# Fitting a nanobody to the strands of an Actinoplanes protein

An exposed β-strand poses a chemical problem: its backbone needs precisely placed hydrogen-bond partners, while the side chains around it need neighbors of suitable size and charge. The target here, a C2H2-type domain-containing protein from Actinoplanes, offered strands bearing both nonpolar and charged residues, bordered by loops and a helix. Every structure and outcome below came from computer prediction, and none from experiment.

Target sequence: MREAVVPYDCADCGHDATAAFGELLLHGRLHWSLSHACAAGPIEACGRDESPTGLRQALLDQCGTYHLRLLSGDHVRVMKVLRDRGTSLRDIPAAVAALRDPGLPGTEAELRLLATHLAAIGATVRLERPG

Starting nanobody: EVQLAESGGGLVEPGGSLRLSCAASGRIFSILEMGWGRQAPGKQRELVATINRDGSTNYVDSVKGRFTISRDNAKNTVYLQMNSLKPEDTAVYYCNAVILLGPSRAALSWGQGTQVTVSS

Co-folded model of the target and the binder:
């Protein structure tokens, strides 16, 4: 699991502390966590399905941007998968185009989830690591 | 700066109920989690209950079934409904929040606390 290090103001550790932000898949859903190790005990916030945008951007900046490539799959079914995961109708044409070339960008966890959903409709995909 | 304001503490008989409230105010980009901790005399502060942005909750075992945490996102307010109170629940209860101050700068804030006393 890759994690981003972000600035963290801790009442016990001071204004120069850090927290680790990460994403993972659990039971077919995206989970995120923000954790800080502290002498007063570990502190953790978490959530599901959608990561906070700034913390997600920290993952992309520090851990790199993954790309998911659609190698084959029914166009209409692919569009439905994207809509069902929350892509707006306005953005679907661009997301489908990006899936084909040069790959839809995102974090590792969110793209692995998308890959699972695309495989379930018979699509073939490739997850491409940064760099 | 973020401020957390607790209310609702007081004196109650064993078996009674109290509802604590806490409102967050100040320069907040977003709130990731709100919760309650407590500190009894001579003991370390312990987390009691938390509620995430998506509404999911966590409780320590000693309060499960008796306490209910809830959240009003429009008011940036968290509540703790405490039922079936016991003398061992006597403590200062502190509101807390894990927040974003900017897009990627996080913080933990605690309130000043409200006293809950469960006594005959």
């Amino acid at each position: 699991m890759r994690e981003a290090v972000v600035p963290y103001d801790c009442a016990d550790c001071g204004h120069d502390a850090t927290a680790a932000f990460g994403e993972l898949l659990l039971h077919g859903r995206l989970h995120w966590s923000l954790s800080h190790a502290c002498a007063a005990g570990p502190i953790e916030a978490c959530g599901r399905d959608e990561s906070p945008t700034g913390l997600r951007q920290a993952l992309l900046d520090q851990c790199g941007t993954y790309h998911l490539r659609l190698l084959s799959g029914d166009h209409v079914r692919v569009m439905k998968v994207l809509r069902d995961r929350g892509t707006s109708l306005r953005d679907i044409p661009a997301a489908v185009a990006a899936l084909r070339d040069p790959g839809l960008p995102g974090t590792e966890a969110e793209l692995r989830l998308l890959a699972t959903h695309l495989a379930a409709i018979g699509a073939t995909v490739r997850l491409e690591r940064p760099g | 700066e973020v401020q957390l304001a607790e209310s609702g503490g007081g004196l109650v008989e064993p078996g009674g109920s109290l509802r604590l409230s806490c409102a967050a105010s100040g320069r907040i980009f977003s709130i990731l989690e709100m919760g309650w901790g407590r500190q009894a005399p001579g003991k370390q502060r312990e987390l009691v209950a938390t509620i995430n942005r998506d509404g999911s909750t966590n409780y320590v075992d000693s309060v499960k079934g008796r306490f209910t945490i809830s959240r009003d996102n429009a008011k940036n307010t968290v509540y703790l409904q405490m039922n079936s109170l016991k003398p061992e629940d006597t403590a200062v209860y502190y509101c807390n929040a894990v927040i974003l101050l900017g897009p990627s700068r996080a913080a933990l804030s605690w309130g000043q606390g409200t006293q809950v006393t469960v006594s005959s």

Numbering runs sequentially along each chain, without an antibody numbering scheme. Residues belong to the binder unless identified as the target's. Each variant was built on and compared with the working design, the best one up to that point.

## 1. A106Y

A106Y made the modelled interaction much weaker. Ala106, in CDR3, had formed backbone hydrogen bonds with target Pro7 and Asp9 while resting against target Tyr8. With tyrosine, no reliable pose emerged, suggesting that this close pairing left little room for a ring.

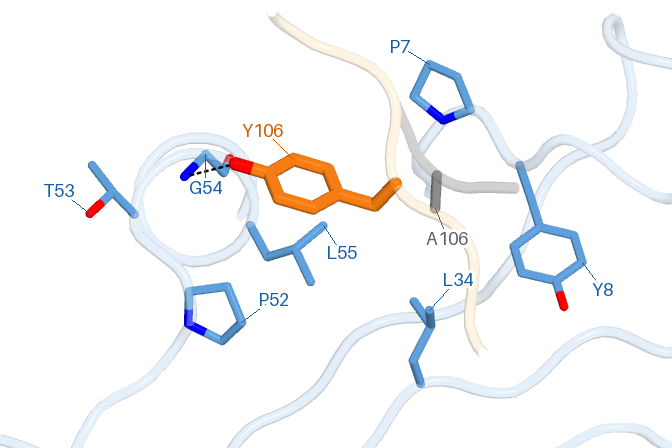
A106Y near target Pro7, Tyr8 and Leu55, with the old side chain gray, the new one orange and target residues blue. In every panel, a dashed line is a polar contact in that particular model; the text goes by what most predictions agree on, which may be fewer bonds.

## 2. L32F + P103G + A106R

This variant scored far below the working design and could not be placed with confidence. Leu32, in CDR1, had contacted target Trp32 and Pro52, and Pro103, in CDR3, had grazed target Gly54 and Leu55. Bulk at 106 was again suspect, but the substitutions were not separated.

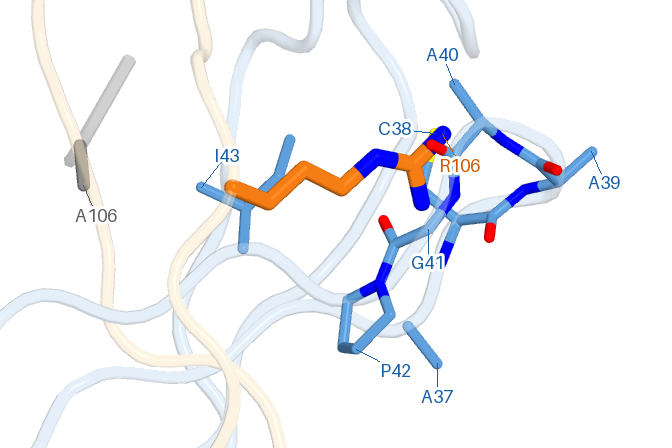
A106R laid onto the earlier design's pose, with target Ala37 through Ile43.

## 3. A106Y + A107Y + L108A

With A106Y + A107Y + L108A, the modelled interaction got weaker and the pose uncertain. Ala107 had touched target Asp9, while Leu108 had bonded to that residue's backbone and leaned on target Ile43. The added substitutions did not rescue tyrosine at 106.

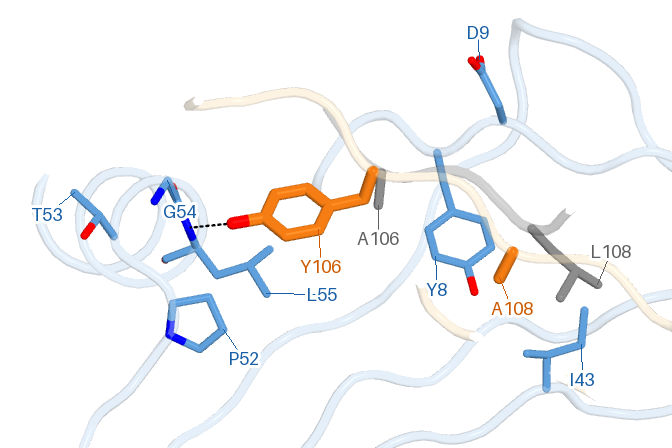
A106Y and L108A with target Tyr8, Asp9 and Ile43.

## 4. L32R + D54R + L101I

The combination scored far below the working design, without a dependable pose. Asp54, in CDR2, had made a salt bridge and a hydrogen bond with target Arg48, so arginine plausibly brought repulsion. Leu32 also became charged beside nonpolar partners, while Leu101, in CDR3, had only brushed target Asp9.

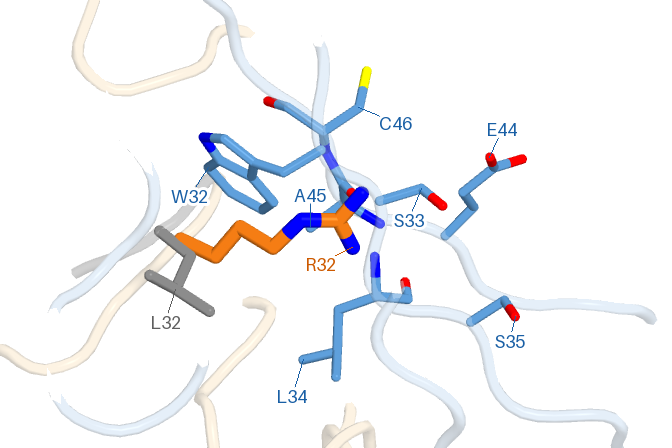
L32R laid onto the earlier design's pose, with target Trp32, Leu34 and Ala45.

## 5. A107G

A107G made the modelled interaction much stronger and entered the working design. Alanine had pressed against target Asp9, whereas glycine only skimmed target Tyr8 and Asp9. The gains lay elsewhere: Leu108 formed a backbone hydrogen bond with target Ala11, and target Asp12 acquired a salt bridge from framework Arg45 and a hydrogen bond from Trp110. Removing the methyl group probably let the chains settle closer.

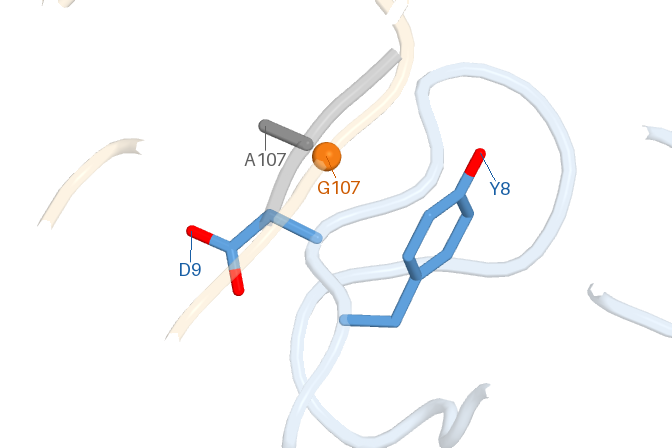
A107G with target Tyr8 and Asp9.

## 6. L101H + P103I

L101H + P103I scored far below the glycine-bearing working design, and its placement was unreliable. Leu101 had lain against target Asp9, and Pro103 near target Gly54 and Leu55. Losing either leucine's nonpolar surface or proline's rigidity could have unsettled CDR3.

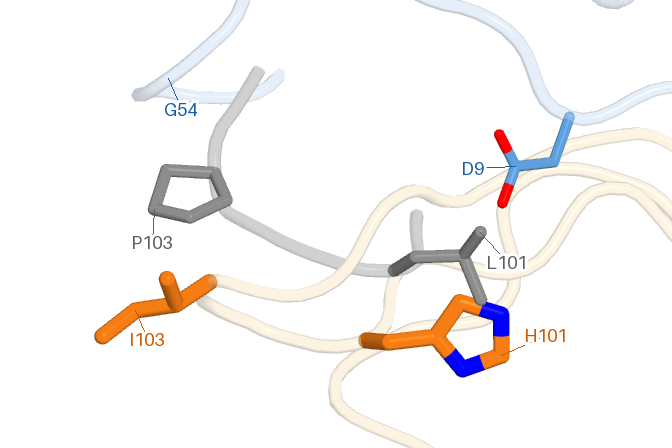
P103I and L101H laid onto the earlier design's pose, with target Asp9 and Gly54.

## 7. G107M

The modelled interaction became much weaker with G107M. Methionine restored side-chain contact with target Asp9, but the bonds to target Ala11 and Asp12 disappeared. Both alanine and methionine thus seemed to act as spacers, making a local contact at the expense of their neighbors.

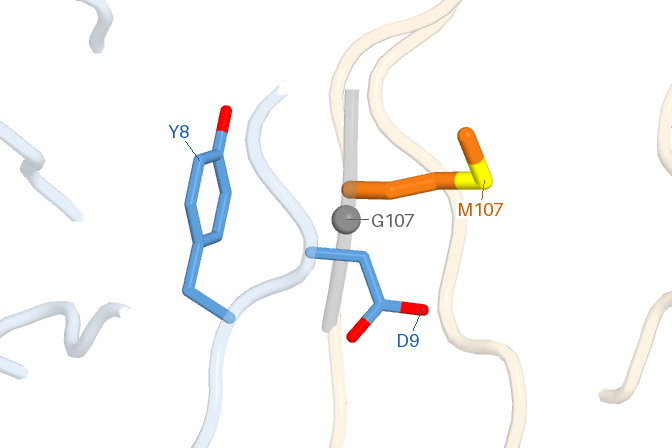
G107M with target Tyr8 and Asp9.

## 8. P103K + R105L + G107S

These substitutions scored far below the working design and left the pose unresolved. Arg105, in CDR3, had lain along target Pro7, formed a salt bridge with target Asp9 and bonded to the backbone of target His15. Leucine could supply neither polar interaction. The variant also lost the proline and put a side chain back at 107, so the cause remained ambiguous.

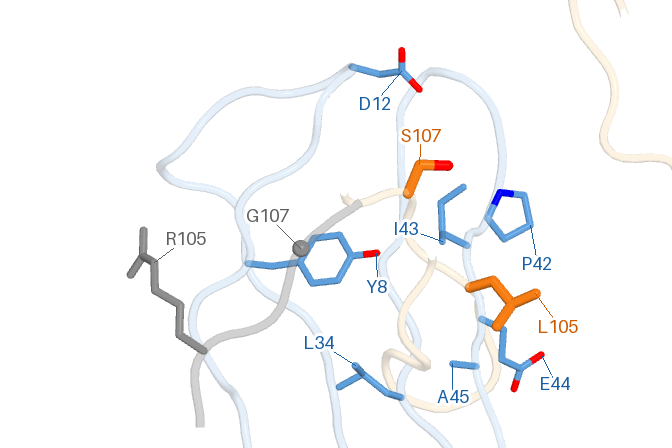
R105L and G107S laid onto the earlier design's pose, with target Tyr8, Asp12 and Ile43.

## 9. L32I + L100F + L108I

This set made the modelled interaction much weaker, with no trustworthy pose. Leu32 had contacted target Trp32, Leu100 in CDR3 had met target Leu55, and Leu108 had nestled among target Tyr8, Cys10 and Ile43. All the replacements were hydrophobic, which suggested that shape mattered too.

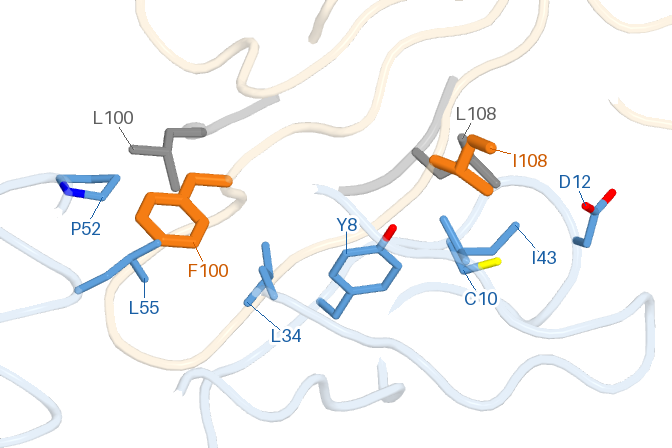
L108I and L100F laid onto the earlier design's pose, with target Tyr8, Ile43 and Leu55.

## 10. R105W

R105W scored far below the working design. The pose shifted, and tryptophan found no consistent partner to replace arginine's contacts with target Pro7, Asp9 and His15. A neutral ring was apparently a poor substitute for a flexible, positive side chain beside a carboxylate.

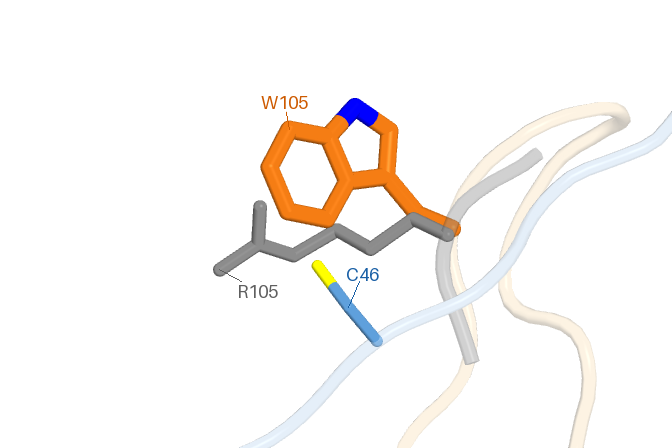
R105W with target Cys46, the old binder laid onto the new pose.

## 11. L32I + L108P + S109A

Here the modelled interaction got much weaker, and the pose was again doubtful. Leu108 had made backbone hydrogen bonds with target Asp9 and Ala11. Proline lacks an amide hydrogen and probably disrupted that pairing, although changes to Leu32, beside target Trp32, and Ser109, just reaching target Ala11, may have contributed.

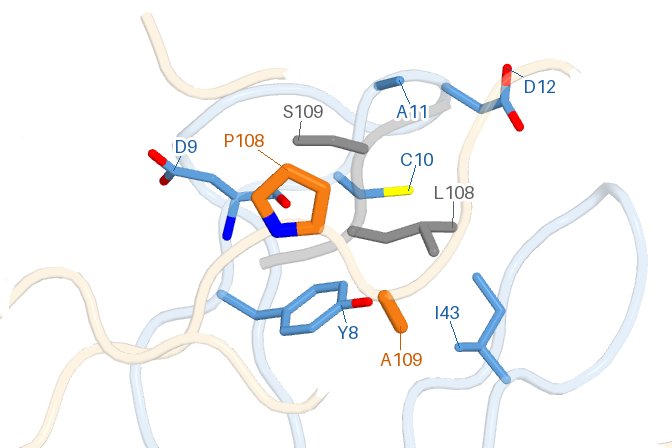
L108P and S109A with target Tyr8 through Asp12 and Ile43.

## 12. A106R

On its own, A106R scored far below the working design. Alanine's snug arrangement along target Pro7, Tyr8 and Asp9 gave way to an uncertain pose. Since arginine and tyrosine differ in charge but are both large, crowding was the simplest explanation.

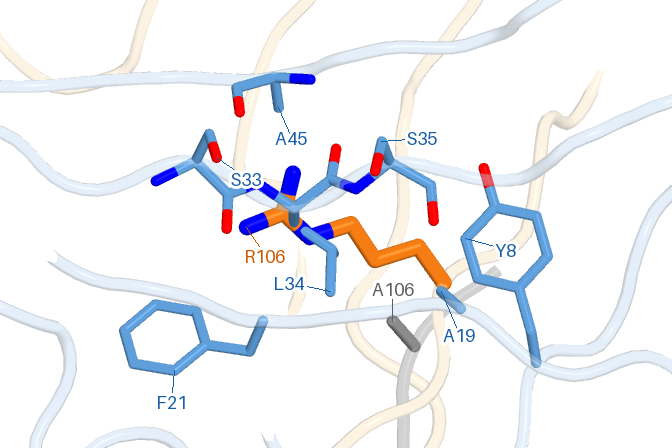
A106R laid onto the earlier design's pose, with target Tyr8, Phe21 and Leu34.

## 13. V98A + G107E + L108N

The modelled interaction weakened with this combination, and the binder adopted a different pose. Position 98, at the base of CDR3, moved from target Ala45 to target Leu26, Asn108 bonded to target His27, and Glu107 made no lasting contact. An acidic side chain beside target Asp9 may have disfavored the original site.

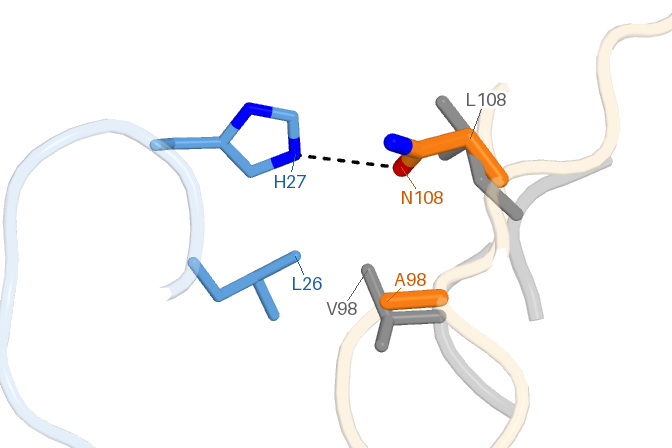
L108N and V98A with target Leu26 and His27, the old binder laid onto the new pose.

## 14. E33Y + R53S

E33Y + R53S scored above the working design and was carried forward. In CDR1, Tyr33 kept glutamate's contact with target Ala45, a nonpolar partner that may suit an uncharged residue. In CDR2, Arg53 had grazed target Pro52, and serine instead brushed target Trp32 and Cys46. Arg105 lost its bond to target His15, so the contacts did not readily explain the gain.

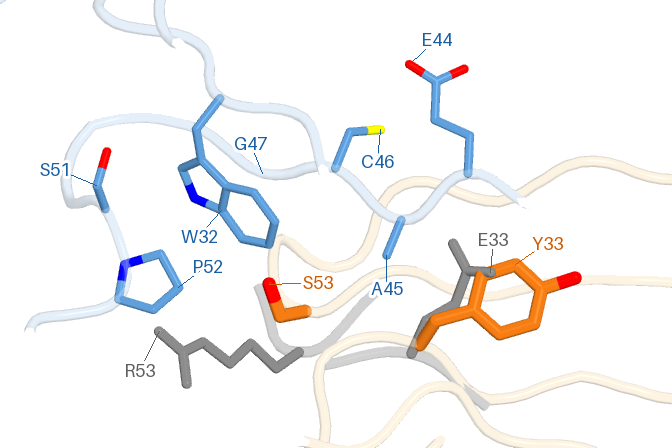
E33Y and R53S with target Trp32, Ala45, Cys46 and Pro52.

## 15. P103F + L108S

This pair made the modelled interaction weaker. Pro103 had by now formed a backbone hydrogen bond with target Leu55, which phenylalanine traded for contacts with target Thr53, Gly54 and Gln57. Ser108 hydrogen-bonded to target Tyr8 and stayed paired with target Asp9, but lost target Cys10, Ala11 and Ile43. Trp110 also released target Asp12, suggesting that this end of CDR3 had loosened.

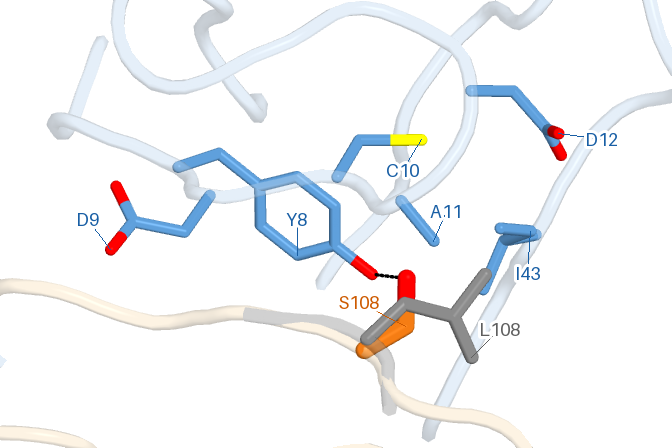
L108S with target Tyr8 through Asp12 and Ile43.

## 16. Y33V + L100F + L108M

The variant scored far below the working design. Val33 still touched target Ala45, Phe100 spread over target Gly54 and Leu55, and Met108 kept target Tyr8, Asp9 and Ile43. New contacts appeared, including a backbone bond from Ser104 to target Gly54. They apparently failed to offset the lost hydrogen bonds from positions 103, 108 and 110 to target Leu55, Ala11 and Asp12, respectively.

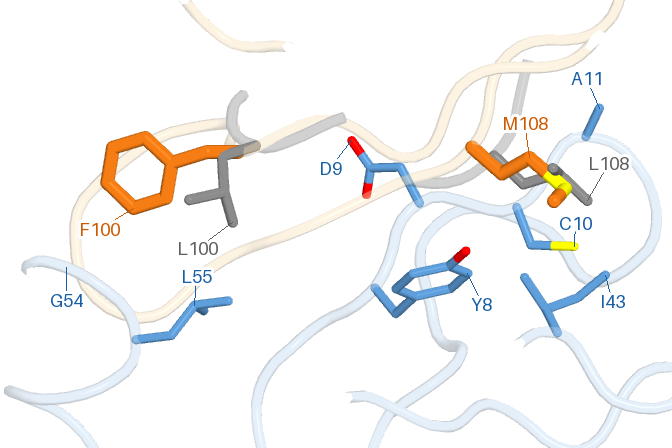
L108M and L100F with target Tyr8, Ala11, Ile43 and Leu55.

## 17. Y33V + G102S + L108N

With these substitutions the modelled interaction got stronger, and all were kept. Asn108 gave up leucine's contacts with target Cys10 and Ile43, but hydrogen-bonded to target Tyr8 and the backbone of target Ala11 while remaining paired with target Asp9. Val33 stayed on target Ala45, and position 102 still had no regular partner. Leu32 left target Trp32, and Asn52 left target Cys46. Asparagine's amide plausibly helped, but it was never tested alone and had appeared in lower-scoring variant 13.

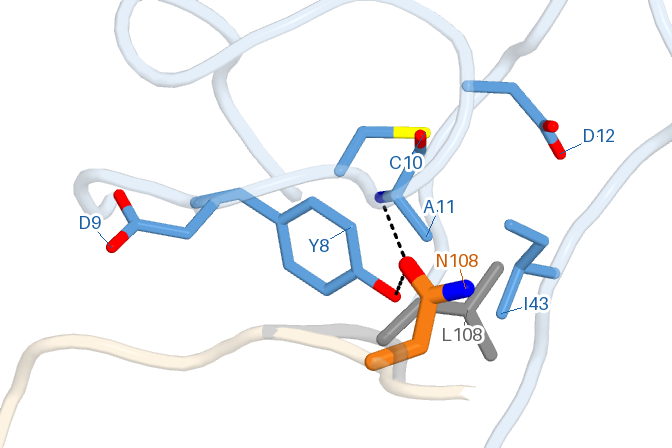
L108N with target Tyr8, Asp9, Ala11 and Ile43.

## 18. V98I

V98I scored level with the working design and was not retained. Valine had lightly touched target Tyr8 and Ile43 through Ala45, while isoleucine sat more firmly against target Ile43 and Ala45. The extra carbon fitted without a clear predicted benefit.

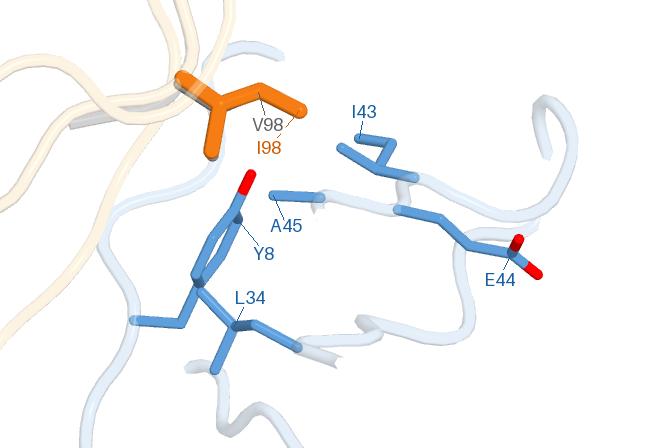
V98I with target Tyr8, Ile43 and Ala45.

## What the predictions favored

Variant 17 was the best overall, with a confidently modelled interface that scored far above the start. It carried E33V + R53S + G102S + A107G + L108N.

Final nanobody: EVQLAESGGGLVEPGGSLRLSCAASGRIFSILVMGWGRQAPGKQRELVATINSDGSTNYVDSVKGRFTISRDNAKNTVYLQMNSLKPEDTAVYYCNAVILLSPSRAGNSWGQGTQVTVSS

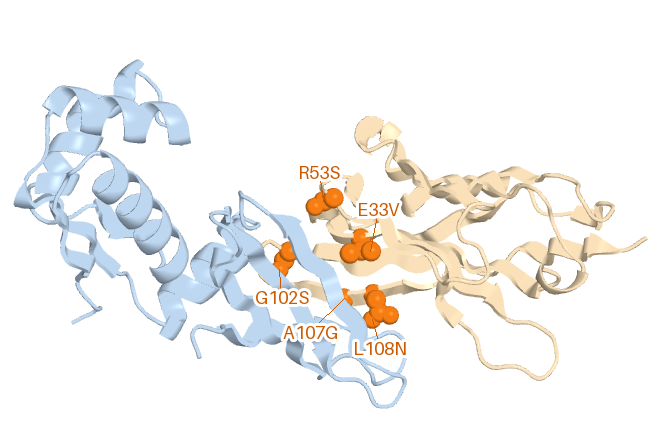
The final complex, with the target pale blue, the binder pale orange and side chains differing from the start as orange spheres.

The predictions favored a CDR3 lying close along target Pro7 through Ala11. Single substitutions gave the firmest guidance: arginine at 105 for target Asp9, a small residue at 106 for backbone pairing, and glycine at 107. At 108, leucine and asparagine could each bond to both target Asp9 and Ala11, with asparagine adding a hydrogen bond to target Tyr8.

Support for the surrounding positions was less direct. The best model placed nonpolar Leu32 and Val33 on target Ala45, acidic Asp54 opposite target Arg48, Leu101 beside target Asp9, and Leu100 and Pro103 at target Leu55. The predictions argued against bulk at 106, side chains at 107 and loss of the positive charge at 105. More tentatively, they disfavored proline at 108, a positive charge at 54, and added packing that cost the hydrogen bonds to target Ala11 and Asp12.